Designing a nanobody against a thermonuclease family protein

The target is a thermonuclease family protein from Sphingorhabdus soli: MLAASLVACAAVSPTTRDREPLSACSVTDGDTLRCQDERVRLLGIDAPEMPGHCRQDRTCVEGDPLESKLALEQAIAQKRLTIERVAKDRYGRTLALVFADKQDVSCILLAGGYAVYVERWDNGRRIHNDCPAAAQ

The starting nanobody, numbered sequentially rather than by an antibody scheme: EVQLVESGGGLVQPGGSLRLSCVGSGRTFGNSATGWYRQAPGQEPEFLARIYISGRTNYADSVKGRFTISRDLAKSTVYLQMDYLKPEDTAVYYCNAWNVDLNEEAWGQGTQVTVSS

Modelled complex:
């Protein structure tokens, strides 16, 4: 009896690591999503602040916060979302890369001018590596 | 694939002006964030300016007030107007674009700008 080896089926398929399905998302603002019970903060970018949220000790991002929120909504609308989780912040938000049909959503917002790149927030230069020209 | 071609470089005296052009090929050029960089010999590349898909612009502090980025979407062209040029502006100038539809970066070949008496 020759036992057909089922040996290596799963080990032969090296796919995108650390990317998991993401669903049931709504947009909070231009850099933050809520997906079921998970708050997701887009890594390495900063969006215009909602009224009254600009601290005196920093330069706030210029632009219309509602325009940036709408841009994020459009970037993910009717798209297949995946997430690469990087860390959690002190407030329990997941710092992550989010992909819409395999496009890095932060790159879409940066290329559109709806958010700014913040290098010190880009752990491992992940956003910069995805879109170096937009991540300036 | 997006291809970029720079033009408009040359020799100019201090205090003079030049206008650089970056002509893009490809039907999706309007869905690109396009910017300008420069590099002098022995130096790191320096970001200068970008015009985003929305039409918003960003400038490096070193050129703010002297350089102006603009575009003509019908001609698939991005411009860099450079005024009050100084010898330290001497470099090779490159345009660069990130196309959202193609998820692709493109660079031009560069154009030399020399500011000298």
């Amino acid at each position: 009896m020759l036992a057909a080896s089922l040996v290596a089926c799963a080990a032969v398929s090296p796919t995108t690591r650390d990317r998991e399905p993401l669903s049931a998302c709504s947009v909070t603002d231009g850099d933050t999503l809520r997906c079921q019970d998970e708050r997701v903060r887009l890594l390495g970018i900063d969006a215009p602040e909602m009224p009254g949220h600009c601290r005196q000790d920093r330069t706030c991002v210029e632009g219309d916060p509602l325009e940036s929120k709408l841009a994020l909504e459009q970037a993910i609308a009717q798209k297949r979302l995946t997430i690469e989780r990087v860390a959690k912040d002190r407030y329990g938000r997941t710092l992550a890369l989010v992909f819409a049909d395999k496009q890095d959503v932060s790159c879409i917002l940066l290329a559109g001018g709806y958010a700014v790149y913040v290098e010190r927030w880009d752990n491992g230069r992940r956003i910069h590596n995805d879109c170096p020209a937009a991540a300036q | 694939e997006v291809q970029l071609v720079e033009s408009g470089g040359g020799l100019v005296q201090p205090g003079g002006s030049l206008r650089l052009s970056c002509v893009g090929s490809g039907r999706t050029f309007g869905n690109s964030a396009t910017g300008w960089y420069r590099q002098a010999p022995g130096q790191e590349p320096e970001f200068l300016a970008r015009i985003y898909i929305s039409g918003r612009t960003n400038y490096a502090d070193s050129v703010k007030g002297r350089f102006t980025i603009s575009r003509d979407l019908a001609k698939s062209t991005v411009y860099l107007q450079m005024d009050y040029l100084k010898p330290e502006d001497t470099a090779v100038y490159y345009c660069n674009a990130w196309n959202v539809d193609l998820n692709e970066e493109a660079w031009g070949q560069g154009t030399q700008v020399t500011v000298s008496s």

All structures and binding effects here are model predictions, and experiments might show otherwise.

Binder Y52, in CDR2, rests against target L110, A111, G112 and G113, while D101, in CDR3, grazes target Q103. Does Y52->A/D101->A outperform the starting design, which serves as the template?

Prediction: No, it underperforms badly. No reliable binding arrangement emerges. Removing the ring's packing with nothing to replace it may be responsible, though the changes are not separated.

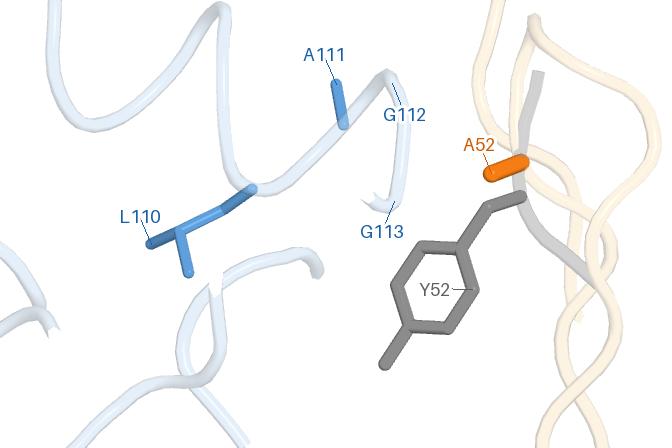
Y52->A beside target L110 to G113, with the old side chain gray, the new one orange and target residues blue. The close-ups each come from a single predicted structure, whose polar contacts are dashed; the text goes by what most predictions agree on, which may be fewer bonds.

In CDR2, I53 and S54 make backbone hydrogen bonds to target A111 and G112, and lie against target A111 and Y114, respectively. Is I53->T/S54->N better than the template, worse, or tied?

Prediction: Far better, and it becomes the template. Both backbone bonds persist, and N54 adds a hydrogen bond to the target's G113 backbone and packing against G112 and G113. Some packing elsewhere goes, as does binder R56's salt bridge to target E67. An amide suits exposed loop backbone, which may explain the gain, although T53 could contribute.

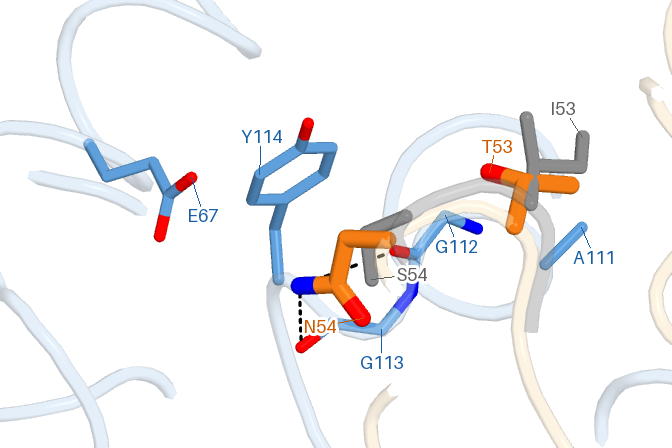
I53->T/S54->N near target A111, G112, G113 and Y114.

Binder A33, in CDR1, touches target A111; Y52 covers target L110, A111 and G113; W98, in CDR3, meets target C131 and A134; and D101 has no lasting contact. Does A33->L/Y52->S/W98->Y/D101->P show enhanced affinity over the template?

Prediction: Yes, modelled affinity is enhanced, and all four changes carry forward. L33 spans target A111, A133 and A134, while Y98 hydrogen-bonds to target Q103 and lies against A111 and C131. S52 touches target G112, and P101 skims target Q103. Leucine plausibly fills out the alanine-rich patch, making a large residue at binder position 52 dispensable.

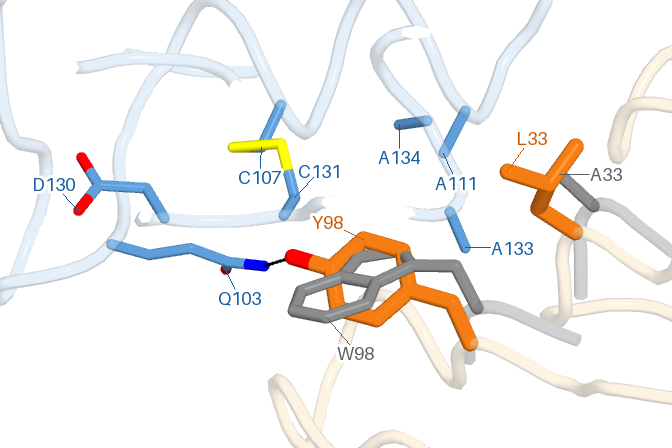
W98->Y and A33->L near target Q103, A111, C131, A133 and A134.

Binder N54 holds the target's G112 to Y114 stretch. Y98, V100 and N103 in CDR3 all contact target Q103, and V100 also meets target I108. Does N54->Y/Y98->M/V100->F/N103->L help, hurt, or make no difference?

Prediction: It hurts greatly. The variant cannot be placed on the target with confidence. Losing the hydrogen-bonding side chains of binder N54 and Y98 is one likely cause.

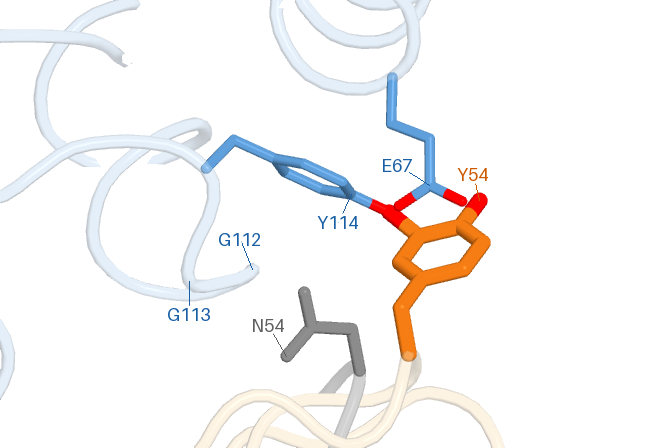
N54->Y near target E67, G112, G113 and Y114.

Binder L33 sits on target A111, A133 and A134, and S52 on target G112. Is it fair to say that L33->Y/S52->D outperforms the template?

Prediction: No, it falls far short, with no dependable complex. Tyrosine may crowd the alanine patch, and aspartate may bring an unpaired charge close to backbone carbonyls.

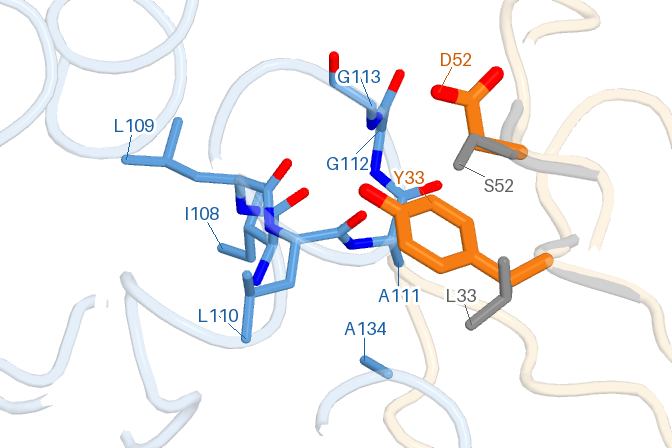
L33->Y/S52->D laid onto the template's pose, near target A111, G112 and A134.

Binder N54 hydrogen-bonds to the backbone of target G112 and G113, while P101 only brushes target Q103. How does N54->S/P101->R rank: better, worse, or tied?

Prediction: Far worse. S54 still bonds to target G112 and touches Y114, but loses G113 and the backbone-to-backbone bond. R101 stays marginal, and binder N103 leaves target Q103. Binder S52 gains a hydrogen bond and T53 some packing, but these seemingly cannot replace asparagine's fuller grip on the loop.

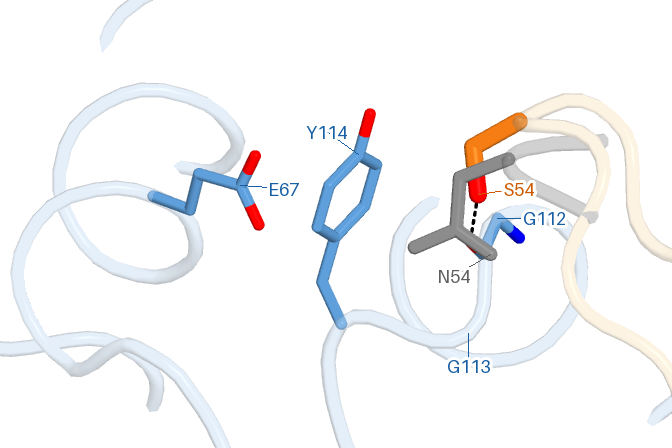
N54->S beside target G112, G113 and Y114.

Binder T53, N54 and R56 hydrogen-bond along the backbone of target A111 to G113, and binder N103 leans on target Q103. Does T53->S/N54->G/R56->Y/N103->D enhance affinity?

Prediction: No, expected affinity is sharply diminished, and the binding geometry is uncertain. Glycine removes the amide and adds flexibility, which could loosen CDR2, but any of the changes may contribute.

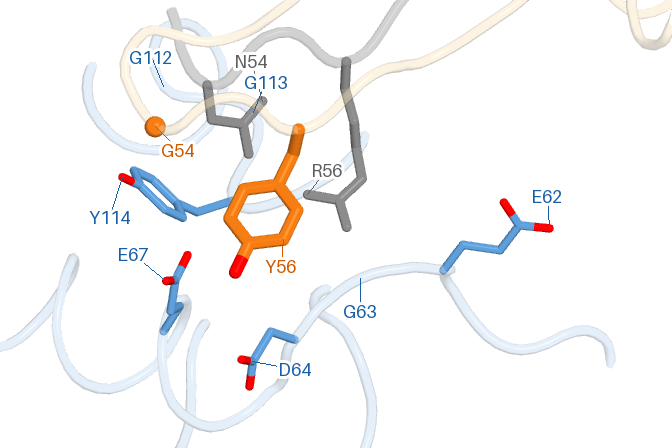
R56->Y and N54->G near target E62, G63, E67 and G112 to Y114.

Binder T53 pairs its backbone with that of target A111, and R56 bonds to the backbone of target G113. Is T53->H/R56->Q helpful, harmful, or neutral?

Prediction: Very harmful. No convincing complex forms even with binder N54 retained. Histidine may fit poorly beside the target helix, or glutamine may lack arginine's reach.

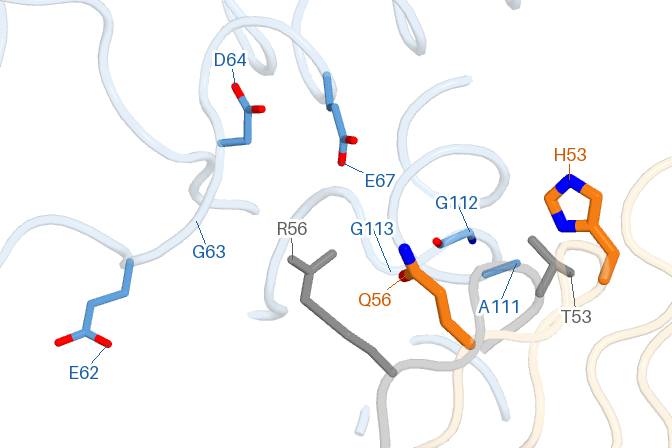
T53->H/R56->Q near target E62, E67, A111 and G113.

Binder L33 covers the target's alanine patch, Y98 meets target Q103, A111 and C131, V100 meets target Q103 and I108, and N103 touches target Q103. Does L33->R/Y98->W/V100->Y/N103->Y outperform the template?

Prediction: No, it underperforms by a wide margin and finds no trustworthy placement. Every new side chain is larger, and arginine puts charge against a nonpolar surface, so crowding and charge burial are both plausible.

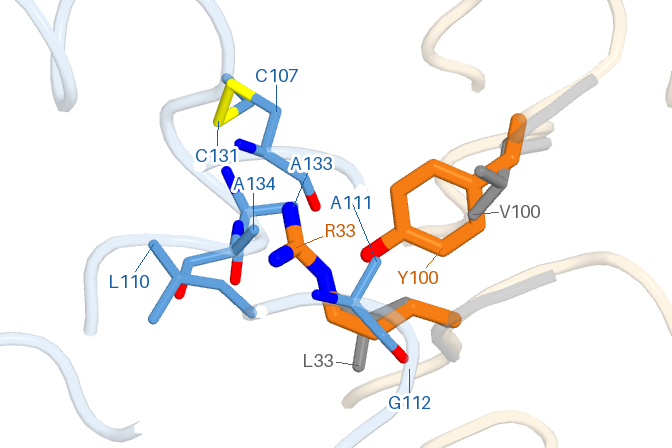
V100->Y and L33->R laid onto the template's pose, near target C107, A111, C131 and A134.

Binder L33 contacts the target's alanines, R50 bonds to the backbone of target A134, N54 grips target G112 to Y114, and E105 skims target P132 and A133. Is L33->W/R50->T/N54->Y/E105->W better, worse, or a tie?

Prediction: Much worse, with no well-defined binding mode. The new aromatic rings may be hard to accommodate, and the hydrogen-bonding groups of binder R50 and N54 are gone.

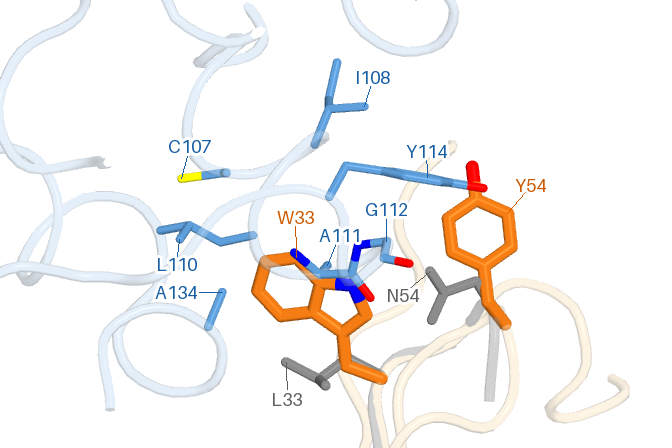
L33->W and N54->Y overlaid on the template's pose, near target A111, G112, Y114 and A134.

Binder T53 bonds to target A111 through its backbone, while Y98 hydrogen-bonds to target Q103 and rests on A111 and C131. Does T53->I/Y98->F raise affinity?

Prediction: No, computed affinity is comparable, and the template stays. I53 keeps the backbone bond and adds packing against target A111 and G112, while binder S52 loses its G112 contact. F98 keeps the ring contacts without the hydrogen bond. Either that bond matters little here, or the added packing offsets its loss.

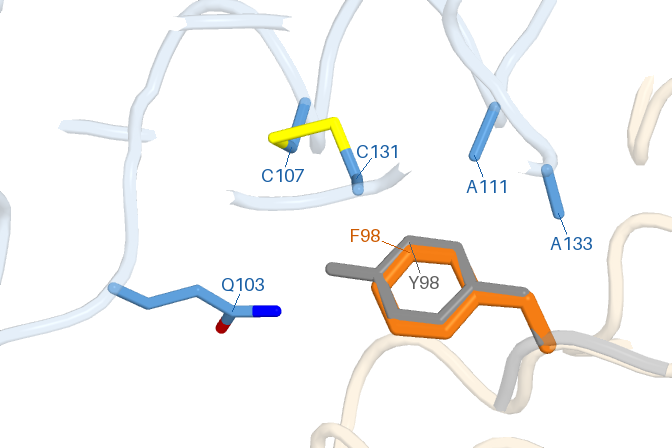
Y98->F near target Q103, A111 and C131.

Binder V100 touches target I108 and bonds through its backbone to target Q103, which P101 lightly contacts. Does V100->Y/P101->S help, hurt, or leave things level?

Prediction: It hurts considerably. Y100 still meets target I108 and S101 remains peripheral, but target Q103 loses both the backbone bond and its contact with binder N103. A bulkier side chain, or the loss of proline's rigidity, may shift CDR3.

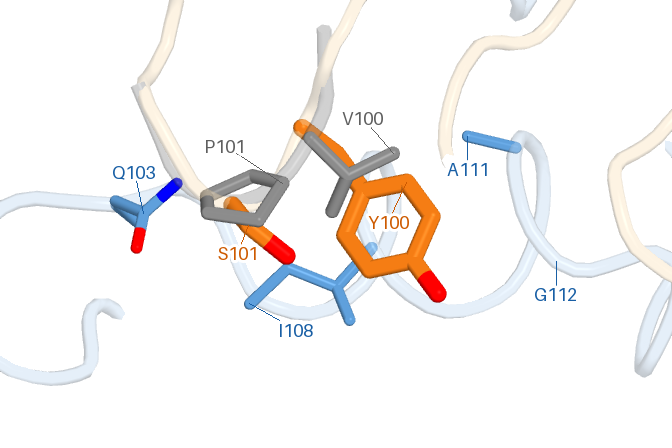
V100->Y/P101->S near target Q103 and I108.

In CDR2, R50 hydrogen-bonds to the backbone of target A134, and S52 lies against target G112. Is it true that R50->K/S52->A outperforms the template?

Prediction: Yes, it does, and it becomes the new template. K50 bonds to the backbones of both target A134 and Q136, and A52 keeps the G112 contact. Lysine may fit the target's chain end better, and alanine may be easier to bury than serine, but their shares are unresolved.

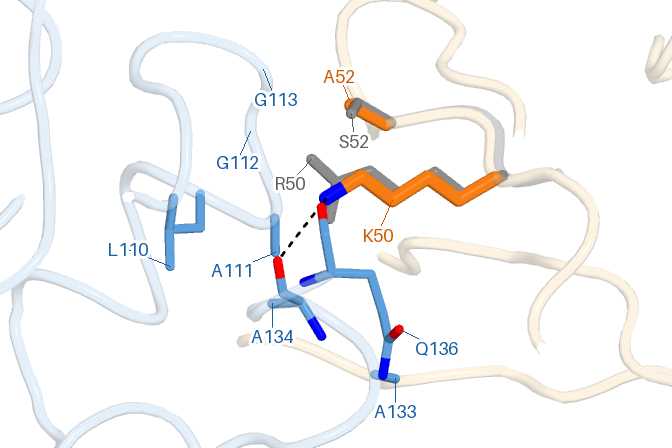
R50->K/S52->A near target G112, A134 and Q136.

Binder A52 and N54 meet target G112, with N54 extending to G113 and Y114. Y98 contacts target Q103, A111, C131 and A134, and E105 now bonds to the backbone of target A133. Is A52->S/N54->Q/Y98->F/E105->K better, worse, or tied?

Prediction: Far worse, and no credible arrangement appears. Since binder S52 and F98 are tolerated in earlier variants, suspicion falls on the longer amide at 54 or the charge reversal at 105.

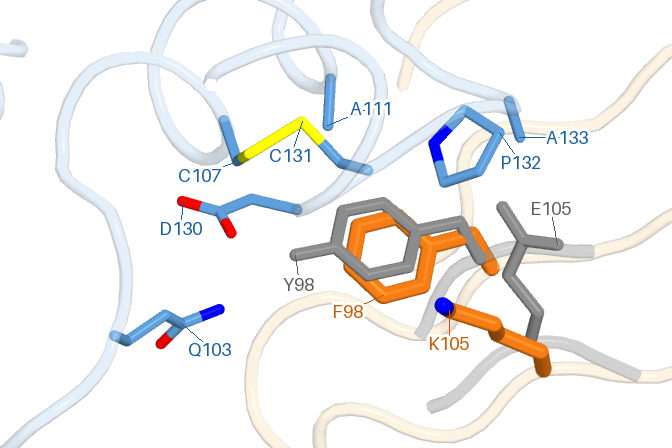
Y98->F and E105->K near target Q103, C131, P132 and A133.

Binder N54 bonds to the backbone of target G112 and G113, and binder N103 rests against target Q103. Does N54->R/N103->R show enhanced affinity?

Prediction: No, modelled affinity is greatly diminished. R54 forms a salt bridge with target E67, R103 bonds to the backbone of target K102, and further contacts reach target V116 and Q136. However, position 54 loses target G113, and binder Y98 loses its bond to target Q103 and its packing against A111. The new interactions apparently cannot repay the disturbed central fit.

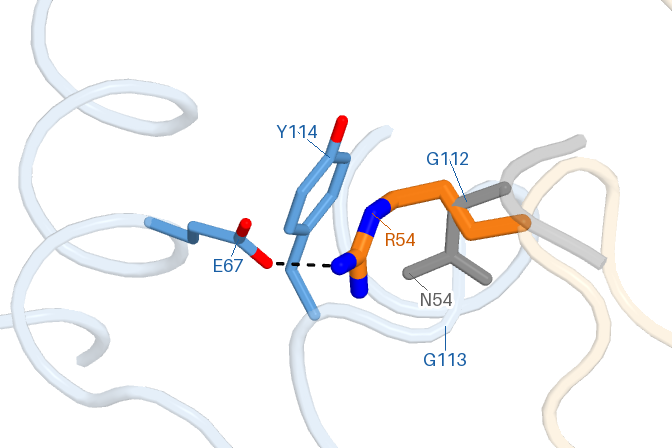
N54->R near target E67 and G112 to Y114.

Binder A52 touches target G112, N54 holds target G112 to Y114, R56 grazes target E62, G63 and G113, and Y98 spans target Q103, A111, C131 and A134. Is A52->L/N54->L/R56->S/Y98->L helpful, harmful, or neutral?

Prediction: Severely harmful, leaving the complex unresolved. Leucine offers neither asparagine's hydrogen bonds nor tyrosine's flat ring, which may account for the drop.

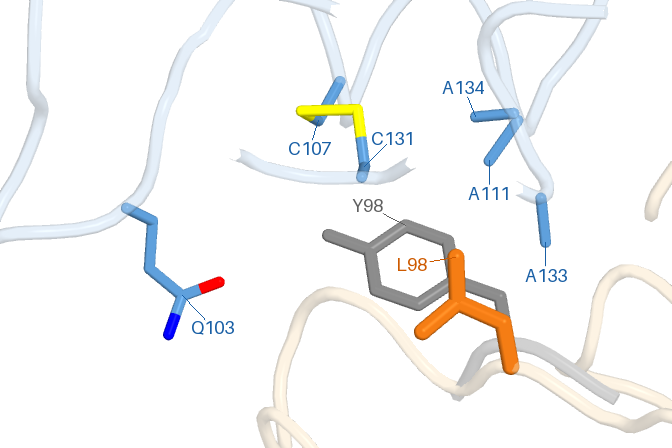
Y98->L near target Q103, A111, C131 and A134.

The best design overall carries A33->L/R50->K/Y52->A/I53->T/S54->N/W98->Y/D101->P, has a confidently modelled interface, and is predicted to bind far better than the start: EVQLVESGGGLVQPGGSLRLSCVGSGRTFGNSLTGWYRQAPGQEPEFLAKIATNGRTNYADSVKGRFTISRDLAKSTVYLQMDYLKPEDTAVYYCNAYNVPLNEEAWGQGTQVTVSS

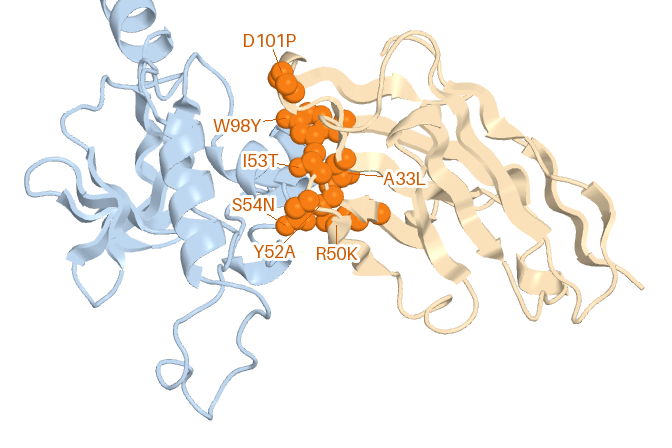
The final complex, with the target pale blue, the binder pale orange and side chains that differ from the start as orange spheres.

The predictions favor a binder that hydrogen-bonds to exposed target backbone and covers its small nonpolar residues closely. In CDR2, that means backbone pairing from position 53, where threonine or isoleucine can serve, and asparagine at 54 against target G112 to Y114. Every variant replacing N54 fares far worse, though always alongside other changes. Lysine at 50, reaching target A134 and Q136, is favored together with alanine at 52.

Over the target's alanines and C131, the predictions favor binder leucine at 33 and a single aromatic ring at 98. Binder V100, P101 and N103 appear to keep CDR3 against target Q103 and I108, while E105 and framework F47 meet target A133 and Q136. The predictions disfavor combinations that put bulky or charged residues at binder position 33, aspartate or leucine at 52, or aromatics at 100, and those that trade central hydrogen bonds for an outlying salt bridge.